Side-chain substitutions in a minibinder against a Pseudomonas DUF2190 family protein

The starting design was a 77-residue minibinder that laid two helices against a DUF2190 family protein from Pseudomonas, mainly on a short helix near the target's C-terminus. All structures and binding outcomes described here were computed predictions, not experimental measurements.

Target sequence: MKQTTGEVRAINRQSARVGVYVTEEDGHTVLELGPANDVDIGDVIEWDSGTAVGTQTYRNLTKGWADEVYVAKHGVAAANLEVQLLVGS

Starting binder sequence: NNEEEMSSEEMLIYLIRLYIKISTVFTNFLVQRARRRAAGEGSEEERAAQEAADEAYAAELMESLEQLSAMISARLQ

This is the structural model for those sequences.
């Protein structure tokens, strides 16, 4: 089972969306978090669902939670990240 | 009224500034792509992979500009 790990690089608190950088893809996974999903820049995020979108289980290893979150998109380049954090707000 | 919300005018200005930023990124990318193509460095396989990556990146930037344009247009109506 392949686990993916990324680092939180961007947070839009109003949309509750975050960008999680994945080094091997040189791109970001965009998540929409719930109010219980504490997050800060630099947090380490881990998941097993590969490139699946929609409701998936993600883990914040830094904060110590695991929860179902909404996965909006994978592979978002840095230049496009801010736009993707606006979509859905 | 939410204290954390931007006004409609503030949001419009922000979207326009972001559009300009992405447009600048796109223009710079096109220049760099042209330079790489002219240089012709790497194997044929490496160059083909780079072209595919460039095409995907360009499509992503264009999609962002379309999304921003739609958001801006919606606020002007």
């Amino acid at each position: 089972m392949k686990q993916t790990t990324g680092e939180v690089r961007a947070i839009n608190r109003q949309s509750a969306r975050v960008g999680v950088y994945v080094t091997e893809e040189d791109g970001h996974t965009v998540l929409e978090l719930g109010p219980a999903n504490d997050v800060d820049i630099g947090d380490v995020i881990e998941w097993d669902s590969g490139t699946a979108v929609g409701t998936q289980t993600y883990r914040n290893l830094t904060k110590g939670w695991a929860d179902e979150v909404y996965v909006a998109k994978h592979g978002v380049a840095a230049a496009n990240l801010e736009v993707q954090l606006l979509v859905g707000s | 009224n939410n204290e954390e919300e931007m006004s409609s005018e503030e949001m419009l200005i922000y979207l326009i500034r972001l559009y300009i930023k992405i447009s600048t990124v796109f223009t710079n990318f096109l220049v760099q792509r042209a330079r790489r193509r002219a240089a012709g460095e790497g194997s044929e396989e490496e160059r083909a992979a780079q072209e595919a990556a460039d095409e995907a990146y360009a499509a992503e930037l264009m999609e962002s500009l379309e999304q921003l344009s739609a958001m801006i247009s919606a606020r002007l109506q």

From the binder's first helix, Tyr14 and Lys21 made a hydrogen bond and a salt bridge, respectively, to target Glu82, while Leu18 lay against target Glu82 and Val83. From the second, Tyr57 rested on target Ala77, Glu60 and Ser64 hydrogen-bonded to target Asn80, Glu63 paired with target Lys73, Gln67 bonded to target Gln84, and Leu68 covered target Val83. This design was the first baseline, meaning the best design so far, from which each variant was made.

Carrying p.Glu60Arg and p.Glu63Ala in its second helix, the binder was predicted to bind far worse than the baseline. Glu60 had hydrogen-bonded to target Asn80 and the backbone of Ala77, and Glu63 had formed the salt bridge to target Lys73. Arginine cannot accept hydrogen bonds as a carboxylate does, and alanine has no charge. Either loss could have mattered, but the variant had no reliable pose to inspect.

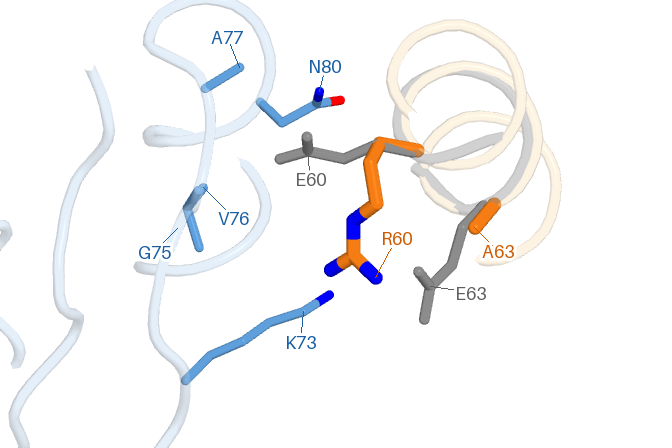
Substitutions p.Glu60Arg and p.Glu63Ala laid onto the earlier pose, with old side chains in gray, new ones in orange, and target residues including Lys73, Ala77 and Asn80 in blue. The close-ups each come from a single predicted structure, whose polar contacts are dashed; the text goes by what most predictions agree on, which may be fewer bonds.

The p.Leu18Tyr variant was set against the baseline, and its predicted binding was far inferior. Leucine had fitted against target Glu82 and Val83, whereas the tyrosine variant could not be placed with confidence. The larger ring probably lacked room between the helices of binder and target.

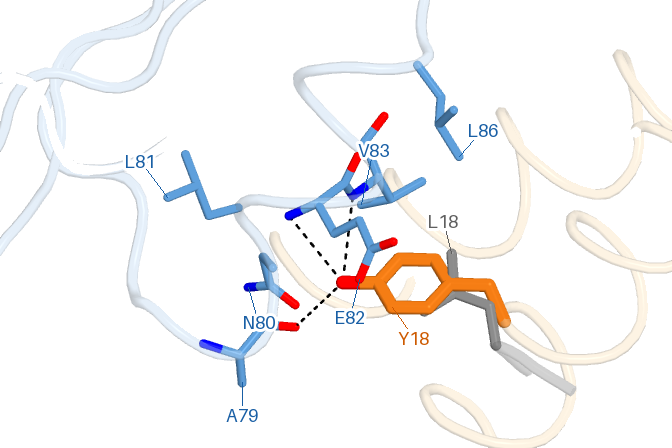
Substitution p.Leu18Tyr, with target residues including Glu82, Val83 and Leu86.

For p.Leu18Val, the predicted effect on binding was unfavorable. Valine still touched target Glu82 but exchanged Val83 for Leu86, while binder Ile22 took up contact with Val83. The shorter, branched side chain seemed to fill the site less well, and leucine stayed.

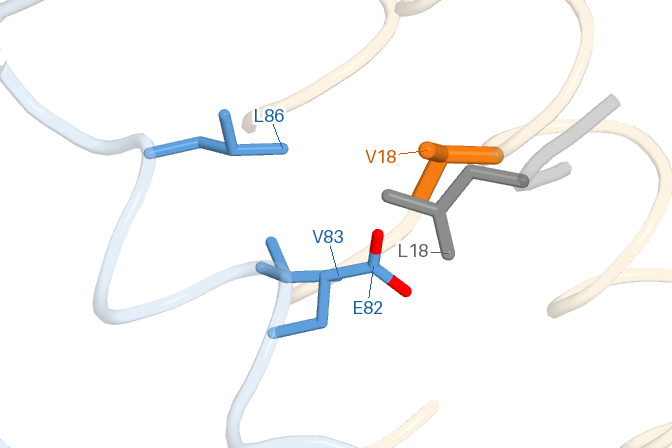
Substitution p.Leu18Val, with target Glu82, Val83 and Leu86.

With p.Ile22Leu and p.Ser64Asn, one in each helix, the binder was predicted to bind better than the baseline. Ile22 had only grazed target Ala79 and Val83, whereas leucine settled against Ala79. Asn64 lay against target Asn80 and Val83 and hydrogen-bonded to Gln84, replacing serine's bond to Asn80. Closer packing, longer polar reach or both may have helped, and both substitutions entered the baseline.

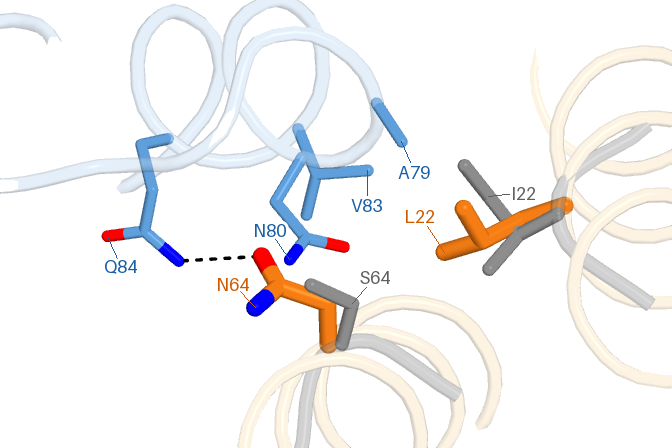
Substitutions p.Ile22Leu and p.Ser64Asn, with target Ala79, Asn80, Val83 and Gln84.

When the variant with p.Leu61Tyr and p.Glu63Trp was compared with this new baseline, its modelled binding was far poorer. In the second helix, Leu61 had sat at the fringe of target Ala79 and Asn80, and Glu63 had paired with target Lys73. No dependable pose emerged, so aromatic crowding and the missing salt bridge were only possible explanations.

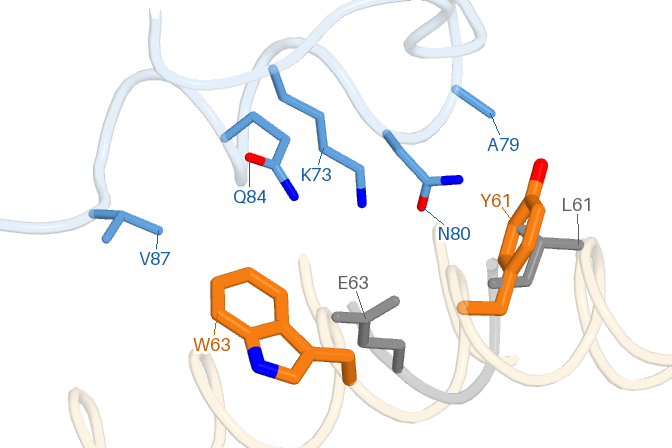
Substitutions p.Leu61Tyr and p.Glu63Trp, with target residues including Lys73, Ala79 and Asn80.

The pair p.Asn1Ser and p.Glu3Ile, in the binder's N-terminal loop, had a favorable predicted effect. Neither original residue had held a steady contact, nor did Ser1, but Ile3 reached target Leu86. Covering that hydrophobic side chain was a plausible benefit, although the substitutions were not tested separately. Both were carried forward.

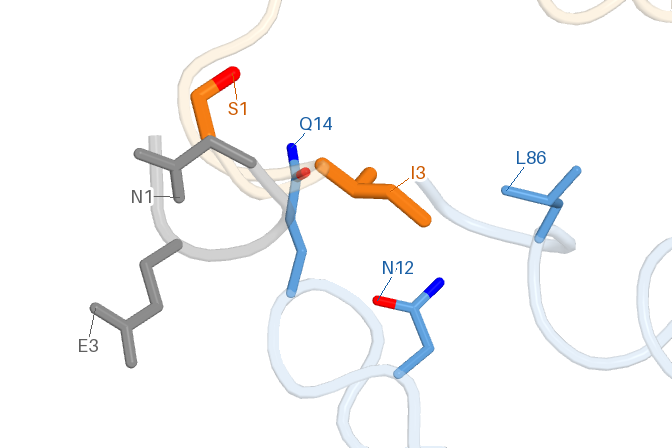
Substitutions p.Asn1Ser and p.Glu3Ile, with the old binder laid onto the new pose beside target Asn12, Gln14 and Leu86.

Bearing p.Leu18Glu and p.Glu60Phe, the binder was expected to bind far worse than the baseline, and its placement became uncertain. The first put a charge where leucine had met target Val83 and the acidic Glu82. The second removed the group that had hydrogen-bonded to target Ala77 and Asn80. Either mismatch might have been enough.

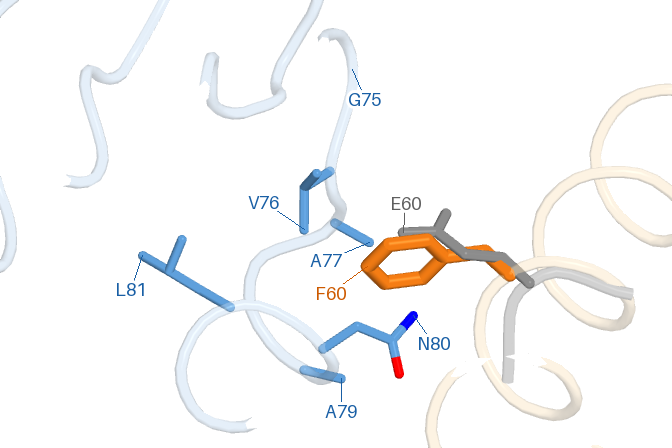
Substitution p.Glu60Phe laid onto the earlier pose, with target residues including Ala77 and Asn80.

The p.Asn2Glu variant was weighed against the baseline, and its predicted binding was superior. Asn2 had made no lasting contact, but glutamate lay against target Ile11 and formed a salt bridge with Arg13, despite the like charge of target Asp40 nearby. Backbone hydrogen bonds also appeared from binder Ser1 to target Arg9 and Ile11, and from binder Ile3 to target Ile11. The charge pair apparently helped anchor the loop along a target strand, and Glu2 joined the baseline.

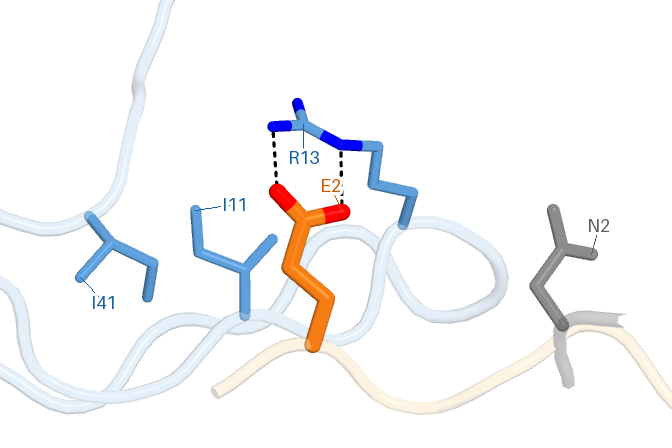
Substitution p.Asn2Glu, with the old binder laid onto the new pose beside target Ile11, Arg13 and Ile41.

Together, p.Val25Thr and p.Leu61Ile had no appreciable effect on predicted binding and were not kept. In the first helix, Thr25 skimmed target Ala79 as valine had. In the second, Ile61 retained only leucine's faint contact with target Asn80. Such marginal positions seemed to tolerate side chains of similar size.

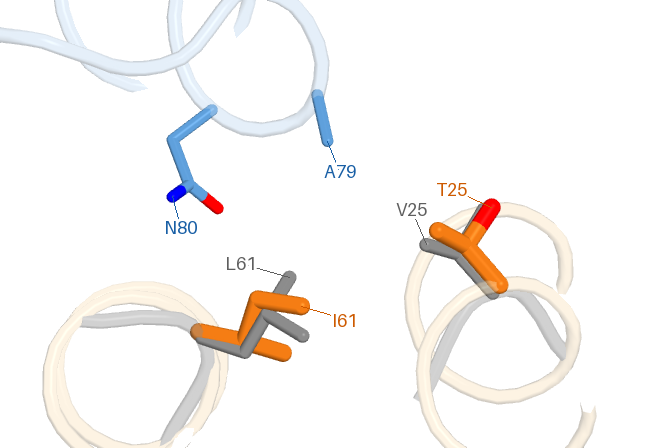
Substitutions p.Val25Thr and p.Leu61Ile, with target Ala79 and Asn80.

Carrying p.Glu5Ile in its N-terminal loop, the binder was predicted to bind much like the baseline. Glu5 had rested against target Gln14, which isoleucine hardly reached. That contact probably contributed little, and the baseline was unchanged.

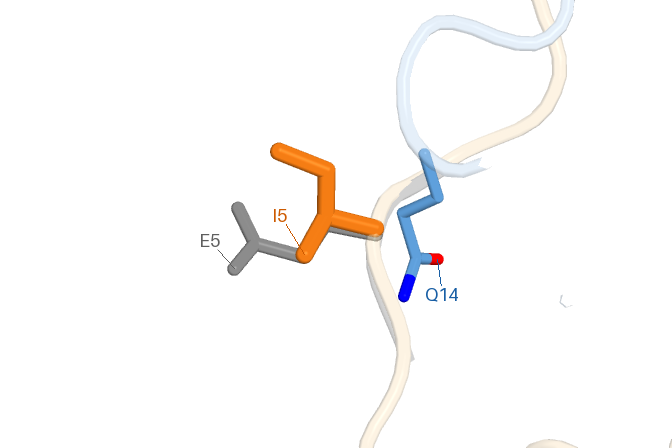
Substitution p.Glu5Ile, with target Gln14.

Set against the baseline, the p.Glu2Arg variant showed inferior computed binding. Arginine lost glutamate's hold on target Ile11 and Arg13, and the backbone bonds from binder Ser1 and Ile3 to the target strand vanished too. Repulsion from target Arg13 was a likely cause, supporting the idea that Glu2 anchored its neighbors.

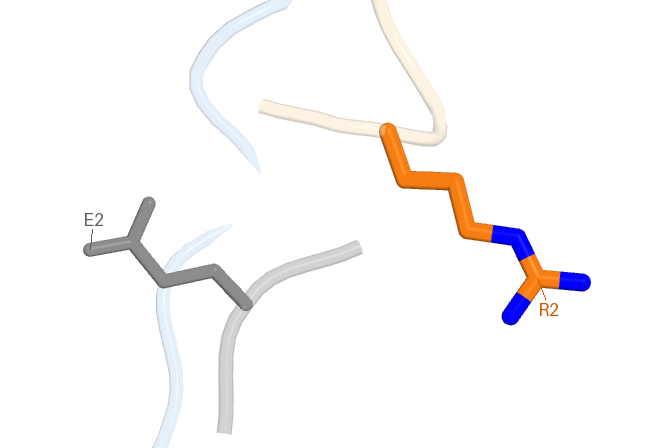
Substitution p.Glu2Arg, with the old binder laid onto the new pose and no target residue near enough to draw.

The combination of p.Ser1Gln and p.Glu60Thr was predicted to be strongly unfavorable. Gln1 kept the backbone bonds to target Arg9 and Ile11. Thr60 still touched target Asn80 but made no hydrogen bond to it or to Ala77. Binder Leu22 and Met71 also came away from target Ala79 and Leu86, respectively, while binder Glu2 gained contact with target Ile41 and binder Asn64 bonded to target Asn80. Threonine's short reach was the likelier cause, though the pairing left that unproven.

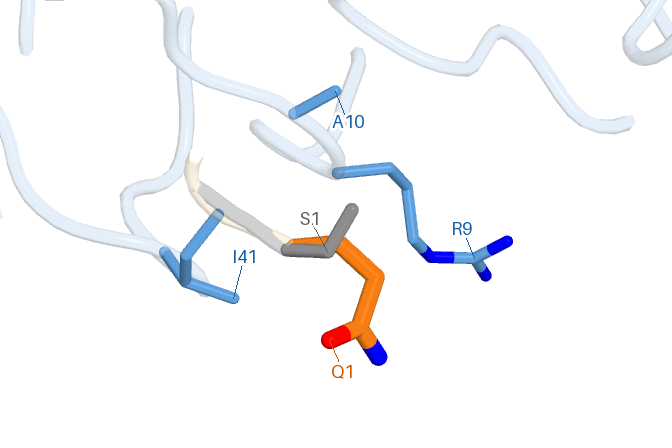
Substitution p.Ser1Gln, with target Arg9, Ala10 and Ile41.

With p.Val25Ile and p.Leu61Ile, the binder was expected to bind about as well as the baseline. The larger Ile25 made fuller contact with target Ala79, Ile61 stayed at the edge of target Asn80, and binder Glu60 lost its packing against target Ala77. The changes may have been minor or offsetting, and neither substitution was retained.

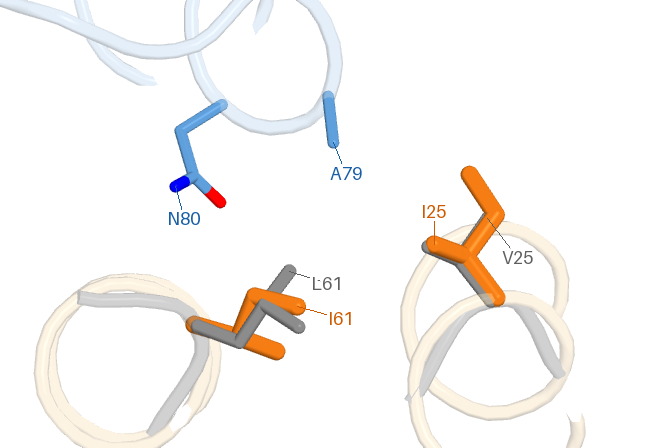
Substitutions p.Val25Ile and p.Leu61Ile, with target Ala79 and Asn80.

The p.Arg47Gln variant was practically indistinguishable from the baseline in predicted binding. Neither side chain engaged the target steadily from this part of the second helix, which probably explained the indifference. Arginine remained.

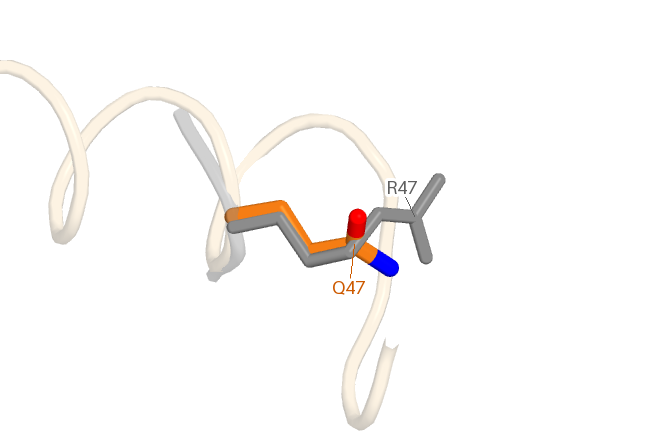
Substitution p.Arg47Gln, with no target residue near enough to draw.

For p.Val25Tyr with p.Asn64His, the computed effect was strongly unfavorable. Val25 had only brushed target Ala79, but Asn64 had nestled against target Asn80 and Val83 while bonding to Gln84. Either ring may have been too bulky, although without a trustworthy pose the cause could not be located.

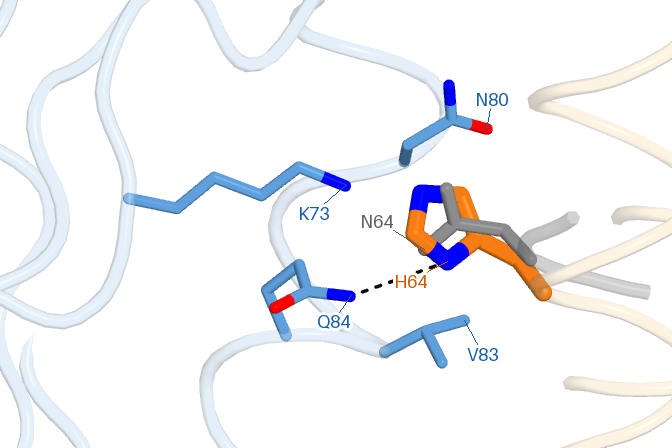
Substitution p.Asn64His, with target Lys73, Asn80, Val83 and Gln84.

Bearing p.Glu60Lys and p.Asn64Pro, the binder was predicted to bind far worse than the baseline, and no convincing complex formed. Lysine could not accept glutamate's hydrogen bonds from target Ala77 and Asn80. Proline could not replace asparagine's bond to target Gln84 and may also have distorted the second helix.

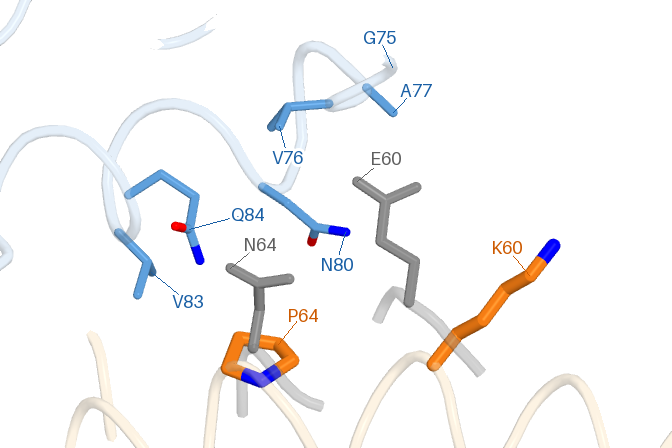
Substitutions p.Glu60Lys and p.Asn64Pro, with target residues including Ala77, Asn80 and Gln84.

The variant with p.Leu22Lys and p.Leu68Gly was set against the baseline, and its modelled binding was far inferior. The leucines had covered target Ala79 and Val83, respectively, and without them the binder's position was unresolved. Lysine brought charge to a nonpolar contact, while glycine removed a side chain and tends to weaken helices, so both were plausible causes.

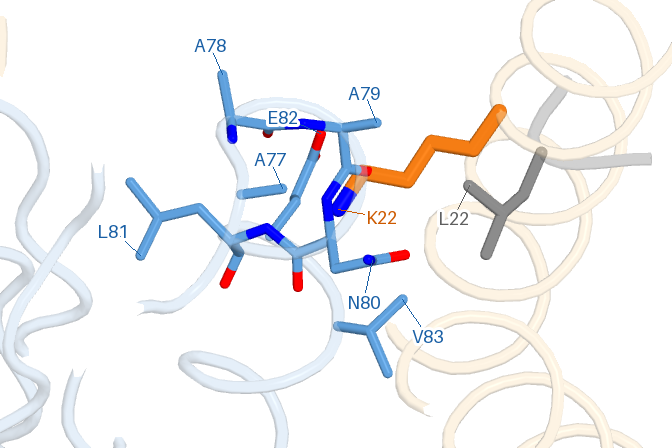
Substitution p.Leu22Lys laid onto the earlier pose, with target residues including Ala79 and Val83.

The substitution p.Glu63Asp had no clear effect on predicted binding and was not adopted. The shorter acid kept the salt bridge to target Lys73, suggesting that length mattered little while the charge remained. Elsewhere, binder Met71 gained contact with target Val87 as binder Leu68 lost contact with target Val83.

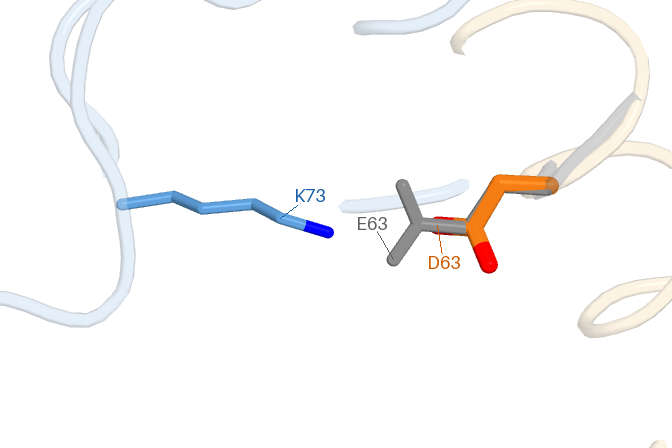
Substitution p.Glu63Asp, with target Lys73.

The best design overall carried p.Asn1Ser, p.Asn2Glu, p.Glu3Ile, p.Ile22Leu and p.Ser64Asn. It was predicted to bind far better than the starting design, with a confidently modelled interface.

Final binder sequence: SEIEEMSSEEMLIYLIRLYIKLSTVFTNFLVQRARRRAAGEGSEEERAAQEAADEAYAAELMENLEQLSAMISARLQ

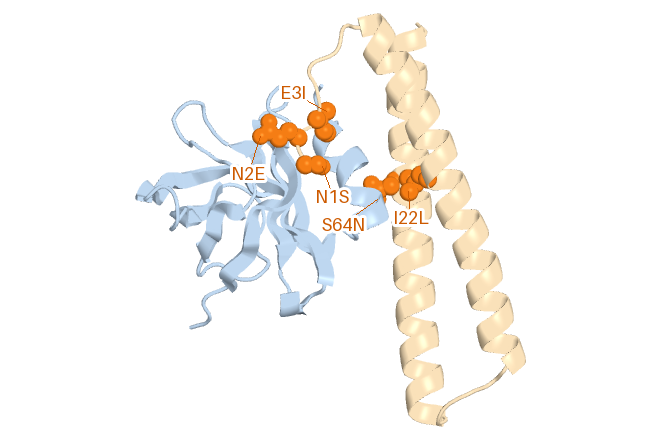
The whole final complex, with the target in pale blue, the binder in pale orange, and side chains that differ from the start as orange spheres.

The predictions favored a binder that gripped both the target's short helix and its strand at Arg9 to Asn12. At the helix, they preferred leucine at binder position 18 to either valine or tyrosine. Around it, binder Leu22 and Leu68 covered target Ala79 and Val83, while binder Met11, Tyr14 and Met71 gathered on target Leu86. The favored polar contacts came from glutamate at 60 for target Ala77 and Asn80, asparagine at 64 for target Gln84, and either acid at 63 for target Lys73. At the strand, the predictions favored glutamate at binder position 2, facing target Arg13, beside a hydrophobic isoleucine at 3, with the loop's backbone bonded to the target's.

The predictions disfavored arginine at binder position 2 and every variant that replaced Glu60, although Glu60 was never changed alone. With the same caution about paired substitutions, they argued against charges at 18 and 22, bulky rings at 25, 61, 63 and 64, and proline or glycine in the contacting stretch of the second helix. Milder changes at 5, 25, 47 and 61 were tolerated but brought no predicted gain.